The target is a glycosyltransferase from Campylobacter concisus, possibly a single domain of it.

Target sequence: YNPVDFKNNESFKDLDEFKPFILGVGRLHPQKNFEMLIRAFAKINFDSNLKLIILGEGILRHDLTKLIETLNLQERVFLLGNVNNVIDYYKQCEFFVLSSLFEGFPNVLIEALSSGCACISTDCPTGPNEIIKDGINGLLVDNNNQASLEDAMSQLLKNSTLRNALQSNSKKSVENLNIKNISKCWLSL

Starting binder sequence: MSKLEKLIEYLKKYYPEMYEAQEKLLELLGGDGLSDEEEYHFRMQYFIDYNSDEDIEKAKKAVNQ

Predicted complex (target, then binder):
């Protein structure tokens, strides 16, 4: 089962039923720290129509579902599993969040940027601080710091000028990256 | 056959759309400068990010033979 489809012109789907939404993508594993993302989403004071979509599967599906229920977020936070059209989600989200505690190589962040997303990423080892120039092509937040993540999410929700500026820089910022420079640290492990 | 070659054949056979996505991303990021070991790690990490634990285990077994 292949969750990624880059053939945009053949399988584009309008996701109006979920709009507006914040997007997370990755395995449902402690590394991705989706618990912090869900808790941060619960804390930000925004209208009741805003949703959080998390794409992926993993060992934490049950625990995250229980967290969503405990927080009364069943109508606002969706664990949609693996999908064929991840690019449609990148292109239609309000912004993308990488909440990881650590990354080998943050592919989802790069693909979100190449799709034109405004992005928030934790400053986790390794890669995000070489990919995100804070305030230009995304926002970097302190690693494993829920309050820092809440602040960044609130900024992008309240400030459309900032969100649009990040979006306008996203694709170009990826074109200037070099994979050898990003990969130096993760290959030494 | 190297592990990289085995992984590329596995992706082309069972995950052709993911293989094409990886090719586009490598082209964008200058992947022609990667060693075989570096390219293997990139492709495997990409695969891991987008697949279930069951499918990941199956792929790892196939390329380690």
């Amino acid at each position: 089962y292949n969750p990624v489809d880059f053939k945009n012109n053949e399988s584009f789907k309008d996701l109006d039923e979920f709009k507006p939404f914040i997007l997370g993508v990755g395995r449902l594993h402690p590394q991705k720290n989706f618990e912090m993302l869900i808790r941060a989403f619960a804390k930000i004071n925004f209208d009741s129509n805003l949703k959080l979509i998390i794409l992926g599967e993993g060992i934490l599906r049950h625990d995250l579902t229980k967290l969503i229920e405990t927080l009364n977020l069943q109508e606002r936070v969706f664990l949609l599993g693996n999908v064929n059209n991840v690019i449609d989600y990148y292109k239609q989200c309000e912004f993308f969040v990488l909440s990881s505690l650590f990354e080998g190589f943050p592919n989802v962040l790069i693909e979100a940027l190449s799709s034109g997303c405004a992005c928030i990423s934790t400053d986790c080892p390794t890669g995000p601080n070489e990919i995100i120039k804070d305030g230009i092509n995304g926002l970097l937040v302190d690693n494993n710091n829920q309050a820092s993540l809440e602040d960044a999410m609130s900024q992008l929700l309240k400030n459309s000028t900032l969100r649009n500026a990040l979006q306008s820089n996203s694709k170009k910022s990826v074109e200037n990256l070099n994979i050898k420079n990003i990969s130096k640290c993760w290959l030494s492990l | 056959m190297s592990k990289l070659e085995k992984l590329i054949e596995y992706l082309k056979k069972y995950y052709p759309e993911m293989y094409e996505a990886q090719e586009k991303l490598l082209e964008l990021l200058g992947g022609d400068g990667l060693s075989d070991e570096e390219e293997y790690h990139f492709r495997m990490q990409y695969f891991i990010d987008y697949n279930s634990d069951e499918d990941i285990e199956k792929a790892k077994k196939a390329v380690n033979q």

The structures and binding effects here are computed estimates, and none has been measured.

If you make Leu29Tyr + Asn51Lys in the starting binder, our initial reference, predicted binding goes down. Binder Leu29, in helix 2, rests against target Ile110, Leu177 and Ile179, with a backbone hydrogen bond to Ile179, while loop residue Asn51 only grazes the target. The mutant cannot be placed reliably, so there are no new contacts to read. Tyrosine may fit that hydrophobic patch poorly, but either substitution could be responsible.

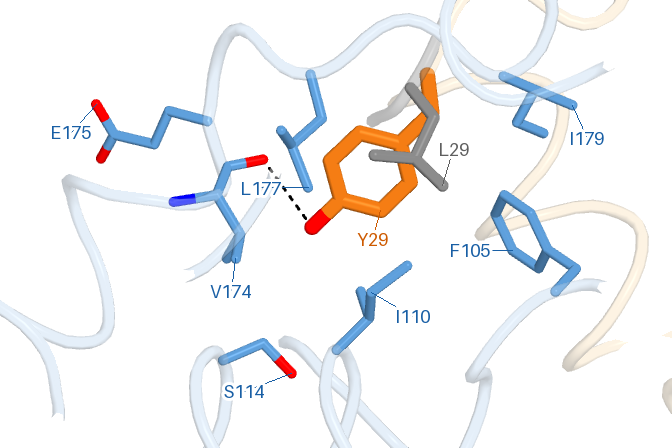
Leu29Tyr near target Ile110, Leu177 and Ile179, with the old side chain gray, the new one orange and target residues blue. Here and below, any dashes link polar atoms that lie close in one sampled model; only those that persist from model to model count as bonds in the text.

Against the reference, the Leu29Glu + Leu34Met mutant loses on predicted affinity. Binder Leu34 lies in a loop against target Ile179 and Lys180, and again the mutant's position is too uncertain to interpret. Putting a carboxylate among Leu29's nonpolar partners would plausibly be costly, though the methionine may contribute too.

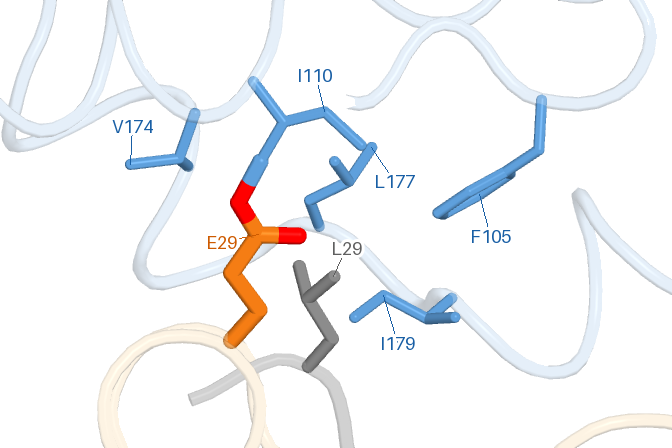
Leu29Glu near target Phe105, Ile110 and Ile179.

As a result of Gly33Ser + Tyr50Asn, predicted affinity is neither gained nor lost, and the reference stays. Binder loop position 33 only brushes the target with either residue. Tyr50, in helix 3, lies against target Pro3, Val4, Val86 and Val108 and hydrogen-bonds to Tyr90 and Glu111, whereas asparagine touches just Tyr1. The contacts do not explain why so large a loss is tolerated.

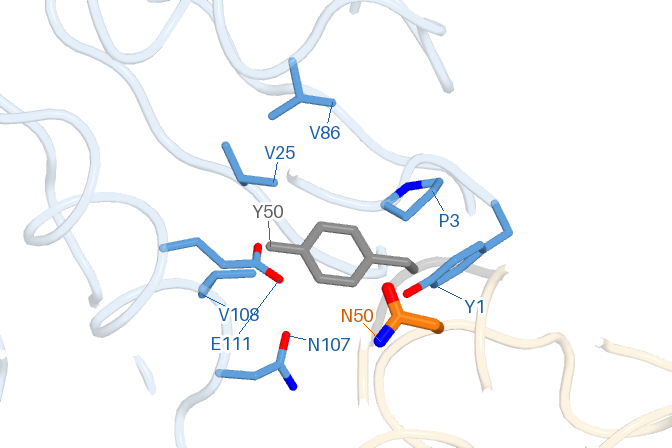
Tyr50Asn near target Tyr1, Val86, Val108 and Glu111.

If you make Glu38Gln, modelled binding stays about level, and the substitution is not kept. In binder helix 3, glutamine preserves the contact with target Leu187 but, being neutral, gives up the salt bridge to Lys180. That charge pair seems dispensable, as solvent-exposed ones often are.

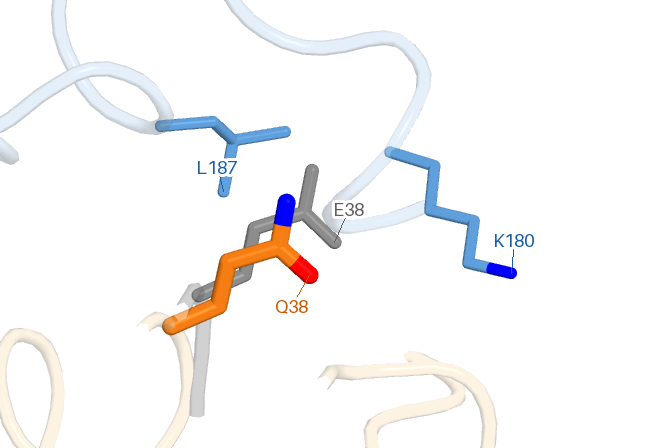
Glu38Gln beside target Lys180 and Leu187.

Against the reference, Ala21Arg wins on predicted affinity by a wide margin and becomes the new reference. Alanine in binder helix 2 touches target Phe6. Arginine instead lies along Val86 and Ile87 and hydrogen-bonds to the backbone of Asn84, a good use of its long aliphatic stem and polar tip. Binder Leu25, Leu29 and Gly33 also gain contacts, suggesting that the whole segment seats better.

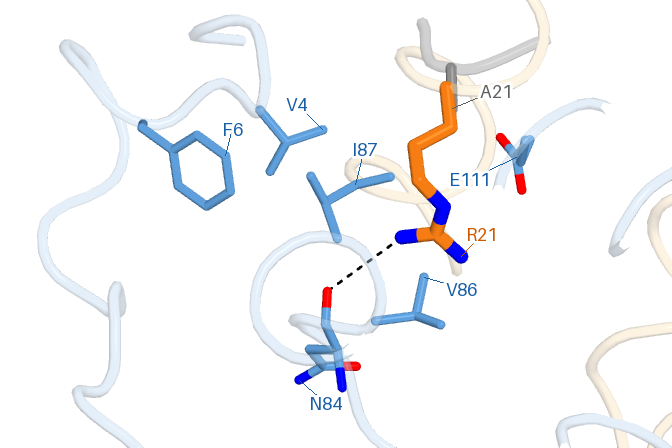
Ala21Arg with target Phe6, Asn84, Val86 and Ile87.

With Tyr50Phe, affinity is predicted to be neither gained nor lost, so tyrosine stays. Removing the hydroxyl costs the binder its hydrogen bonds to target Tyr90 and Glu111, but the ring still meets Val25 and Val108, and its backbone bonds to Asn82. Meanwhile binder Arg21 trades its Asn84 bond for a salt bridge with Glu111, which may compensate.

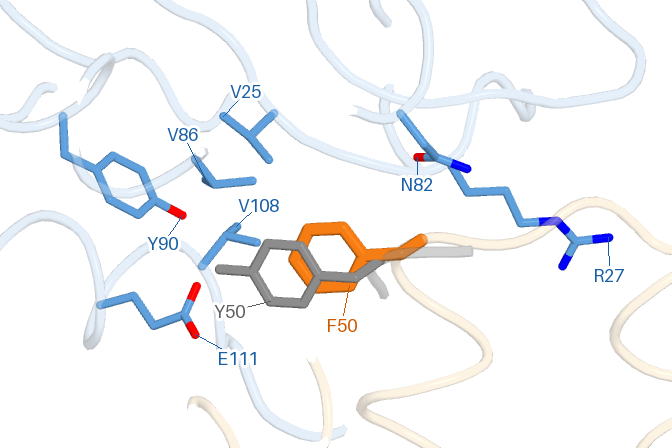
Tyr50Phe among target Val25, Tyr90, Val108 and Glu111.

If you make His41Lys, predicted binding stays put, as does the reference. Histidine in binder helix 3 leans on target Trp186, while lysine reaches Leu189 and hydrogen-bonds to the backbone there and at Leu187. Ring packing and backbone bonding appear to be a roughly even trade.

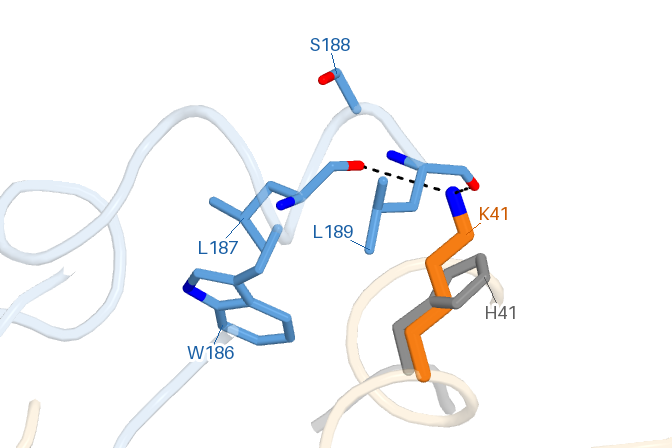
His41Lys beside target Trp186, Leu187 and Leu189.

Against the reference, the Asp55Gln mutant wins on computed affinity and is carried forward. Aspartate in binder helix 4 has no consistent partner, and glutamine only skims target Phe6 and Asn82, so contacts explain little. Removing a negative charge near the target's acidic N-terminal stretch may help, as may glutamine's greater preference for helices.

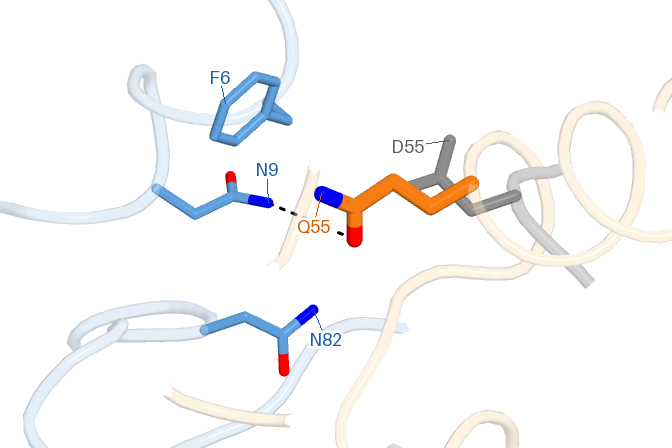
Asp55Gln near target Phe6, Asn9 and Asn82.

As a result of Arg21Ala, a great deal of predicted affinity is lost, so arginine remains. Alanine is too short to keep the hold on target Asn84, Val86 and Ile87, and only grazes Glu111. Binder Asp49 gains a salt bridge with target Lys32, though it also nears the like-charged Glu103. This reversal supports reading Arg21 as an anchor.

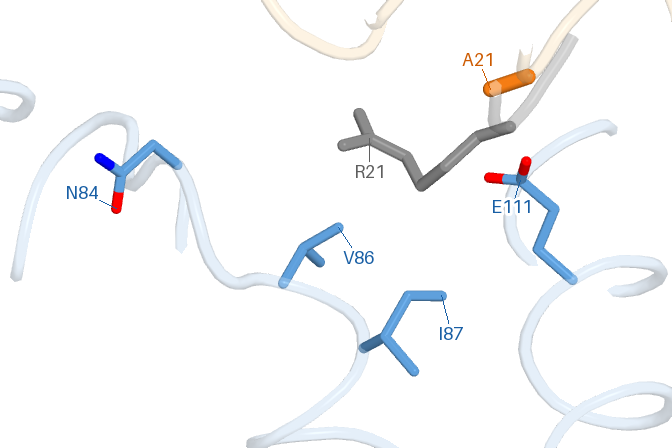
Arg21Ala with target Asn84, Val86, Ile87 and Glu111.

If you make Tyr14Ile + Glu38Gln, binding is expected to go down, and neither substitution is kept. In binder helix 1, isoleucine retains tyrosine's contact with target Tyr1 and adds Phe6. Gln38 swaps the salt bridge to target Lys180 for a hydrogen bond to the Leu187 backbone. Since Glu38Gln was neutral in an earlier reference, suspicion falls on Tyr14Ile, although its contacts show no obvious defect.

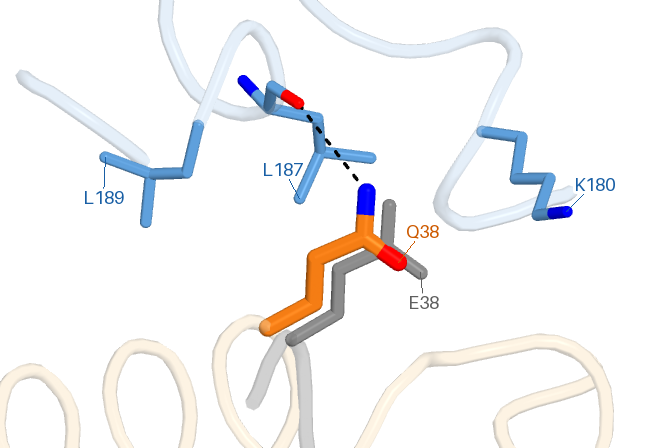
Glu38Gln near target Lys180, Leu187 and Leu189.

Against the reference, Asp53Gly loses on predicted affinity and is set aside. Aspartate in binder helix 4 forms a salt bridge with target Arg27, whereas glycine makes no lasting contact. Glycine also tends to loosen helices, so the cost could reflect both the missing charge pair and a less ordered binder.

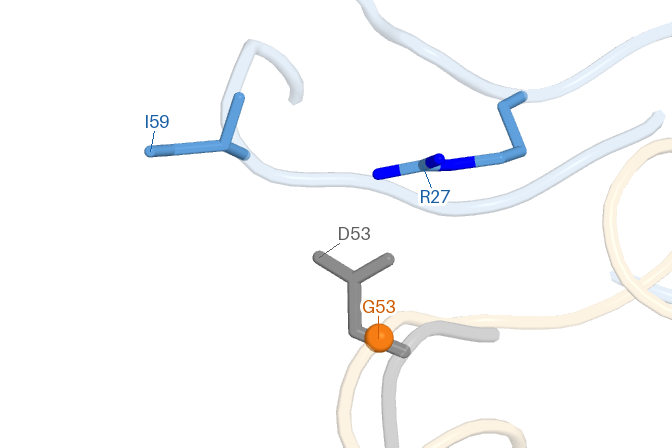
Asp53Gly near target Arg27 and Ile59.

As a result of Phe42Lys, modelled affinity is lost, and the reference is unchanged. The ring in binder helix 3 nestles against target Phe105, Ile179 and Trp186, and lysine keeps only Ile179. A flexible, charged chain is probably a poor replacement for a broad nonpolar face between these aromatic residues.

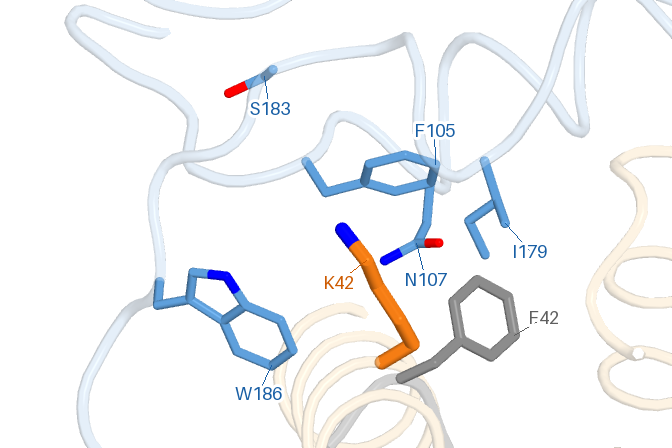
Phe42Lys among target Phe105, Ile179 and Trp186.

If you make His41Lys + Asn51Ser, predicted binding goes up, and this mutant becomes the reference. Binder Lys41 keeps histidine's contact with target Trp186 but lets go of Leu189. Ser51, like the asparagine, only brushes target Arg27 and Asn82, now with Glu57 as well. Elsewhere, binder Gln45 settles against target Trp186, and Asp49 pairs with Lys32 while approaching Glu103. His41Lys alone tied earlier, which hints at a role for serine, but Asn51Ser is never tested alone, so the gain belongs to the pair.

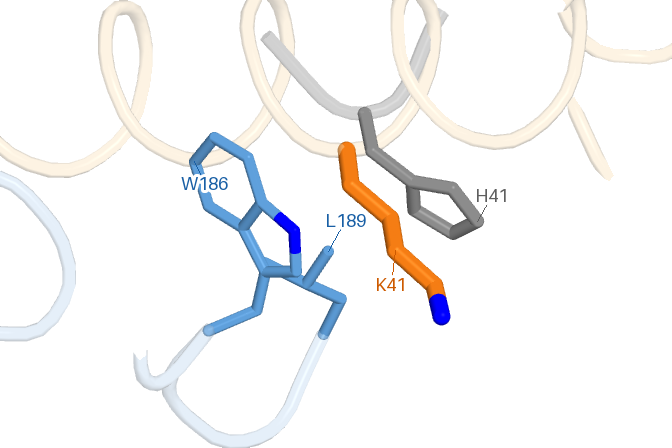
His41Lys beside target Trp186 and Leu189.

Against the reference, the Leu29Ile mutant loses on predicted affinity and is dropped. Isoleucine keeps the contact with target Phe105 and the backbone bond to Ile179, which it also leans on, but no longer reaches Ile110 or Leu177. Binder Lys41 and Gln45 both slip off target Trp186. Because these side chains are isomers, shape is the likely issue: isoleucine branches closer to the backbone and seems to fill the patch less well.

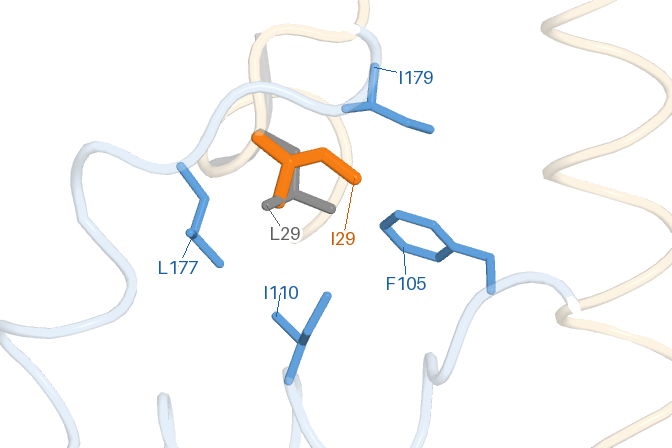
Leu29Ile among target Phe105, Ile110, Leu177 and Ile179.

With Arg21Ala in this newer reference, predicted affinity is again lost by a large margin, and arginine stays. The contacts with target Asn84, Val86 and Ile87 vanish, leaving only glancing ones with Tyr1 and Glu111. Binder Phe42 also leaves target Trp186, and Tyr50 moves from Val25 to Tyr1. The intervening improvements evidently cannot stand in for the arginine.

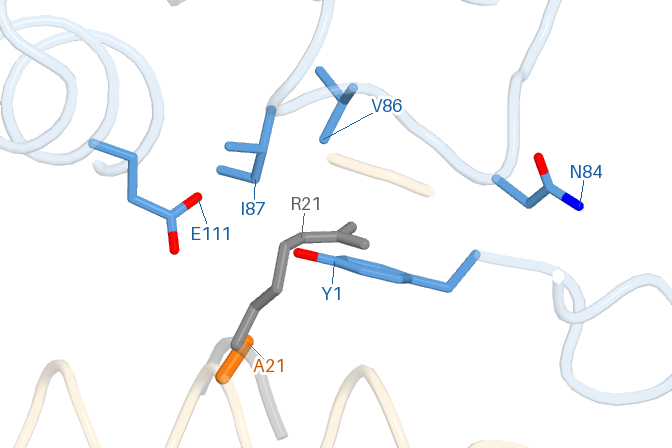
Arg21Ala near target Tyr1, Asn84, Val86 and Ile87.

If you make Glu17Tyr + Tyr46Thr, computed binding goes down sharply, and the reference holds. In binder helix 2, Tyr17 retains glutamate's contact with target Asn84 and adds packing and a backbone hydrogen bond at Val86. In helix 3, Thr46 still touches target Asn107 but loses tyrosine's packing and hydrogen bond with Glu111. That loss is a plausible cause, but binder Arg21 also parts from target Ile87, perhaps crowded by the new ring, so the blame cannot be assigned.

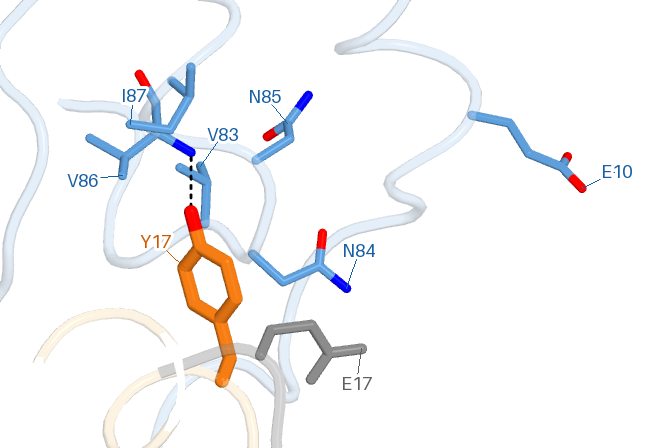
Glu17Tyr near target Asn84, Val86 and Ile87.

Against the reference, Leu28Ala loses on predicted affinity and is not kept. Leucine in binder helix 2 covers target Val174 and Glu175, while alanine only just reaches Val174 and Leu177. Binder Leu25 and Gln45 lose contacts too, suggesting that leucine's bulk helps steady the wider interface.

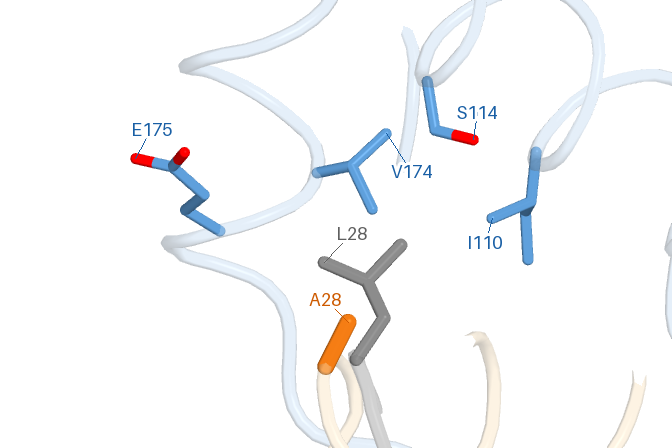
Leu28Ala near target Val174 and Glu175.

The best design overall carries Ala21Arg + His41Lys + Asn51Ser + Asp55Gln. It has a confidently modelled interface and is predicted to bind far better than the starting binder.

Final binder sequence: MSKLEKLIEYLKKYYPEMYERQEKLLELLGGDGLSDEEEYKFRMQYFIDYSSDEQIEKAKKAVNQ

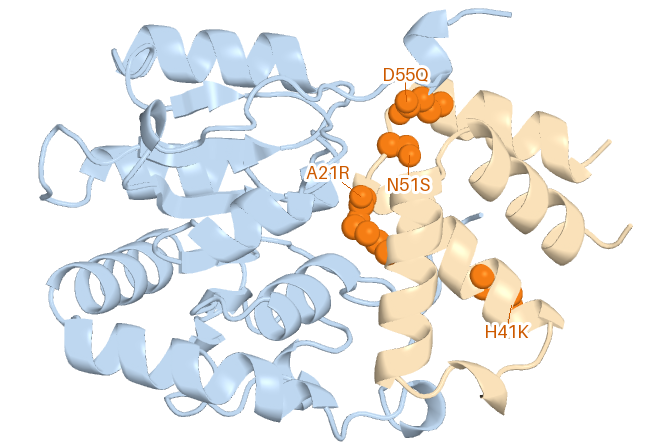
The final complex, with the target pale blue, the binder pale orange and side chains that differ from the start as orange spheres.

For this target, the predictions favor above all an arginine at binder position 21, long enough to lie on target Val86 and Ile87 and reach the Asn84 backbone. They also favor well-fitted nonpolar side chains on the binder: Leu28 against target Val174, Leu29 against Phe105, Ile110 and Leu177, and Phe42 against Phe105, Ile179 and Trp186. Binder Asp53 is worth keeping opposite target Arg27, as is, less certainly, Tyr46 opposite Glu111.

At the binder's periphery, the predictions prefer neutral glutamine to aspartate at 55, and Lys41 together with Ser51. Binder positions 38 and 50 tolerate the changes tried, even though Tyr50 looks well connected. They argue against alanine at 21 or 28, isoleucine at 29, lysine at 42 and glycine at 53, and, on the weaker evidence of paired substitutions, against tyrosine or glutamate at 29 and isoleucine at 14.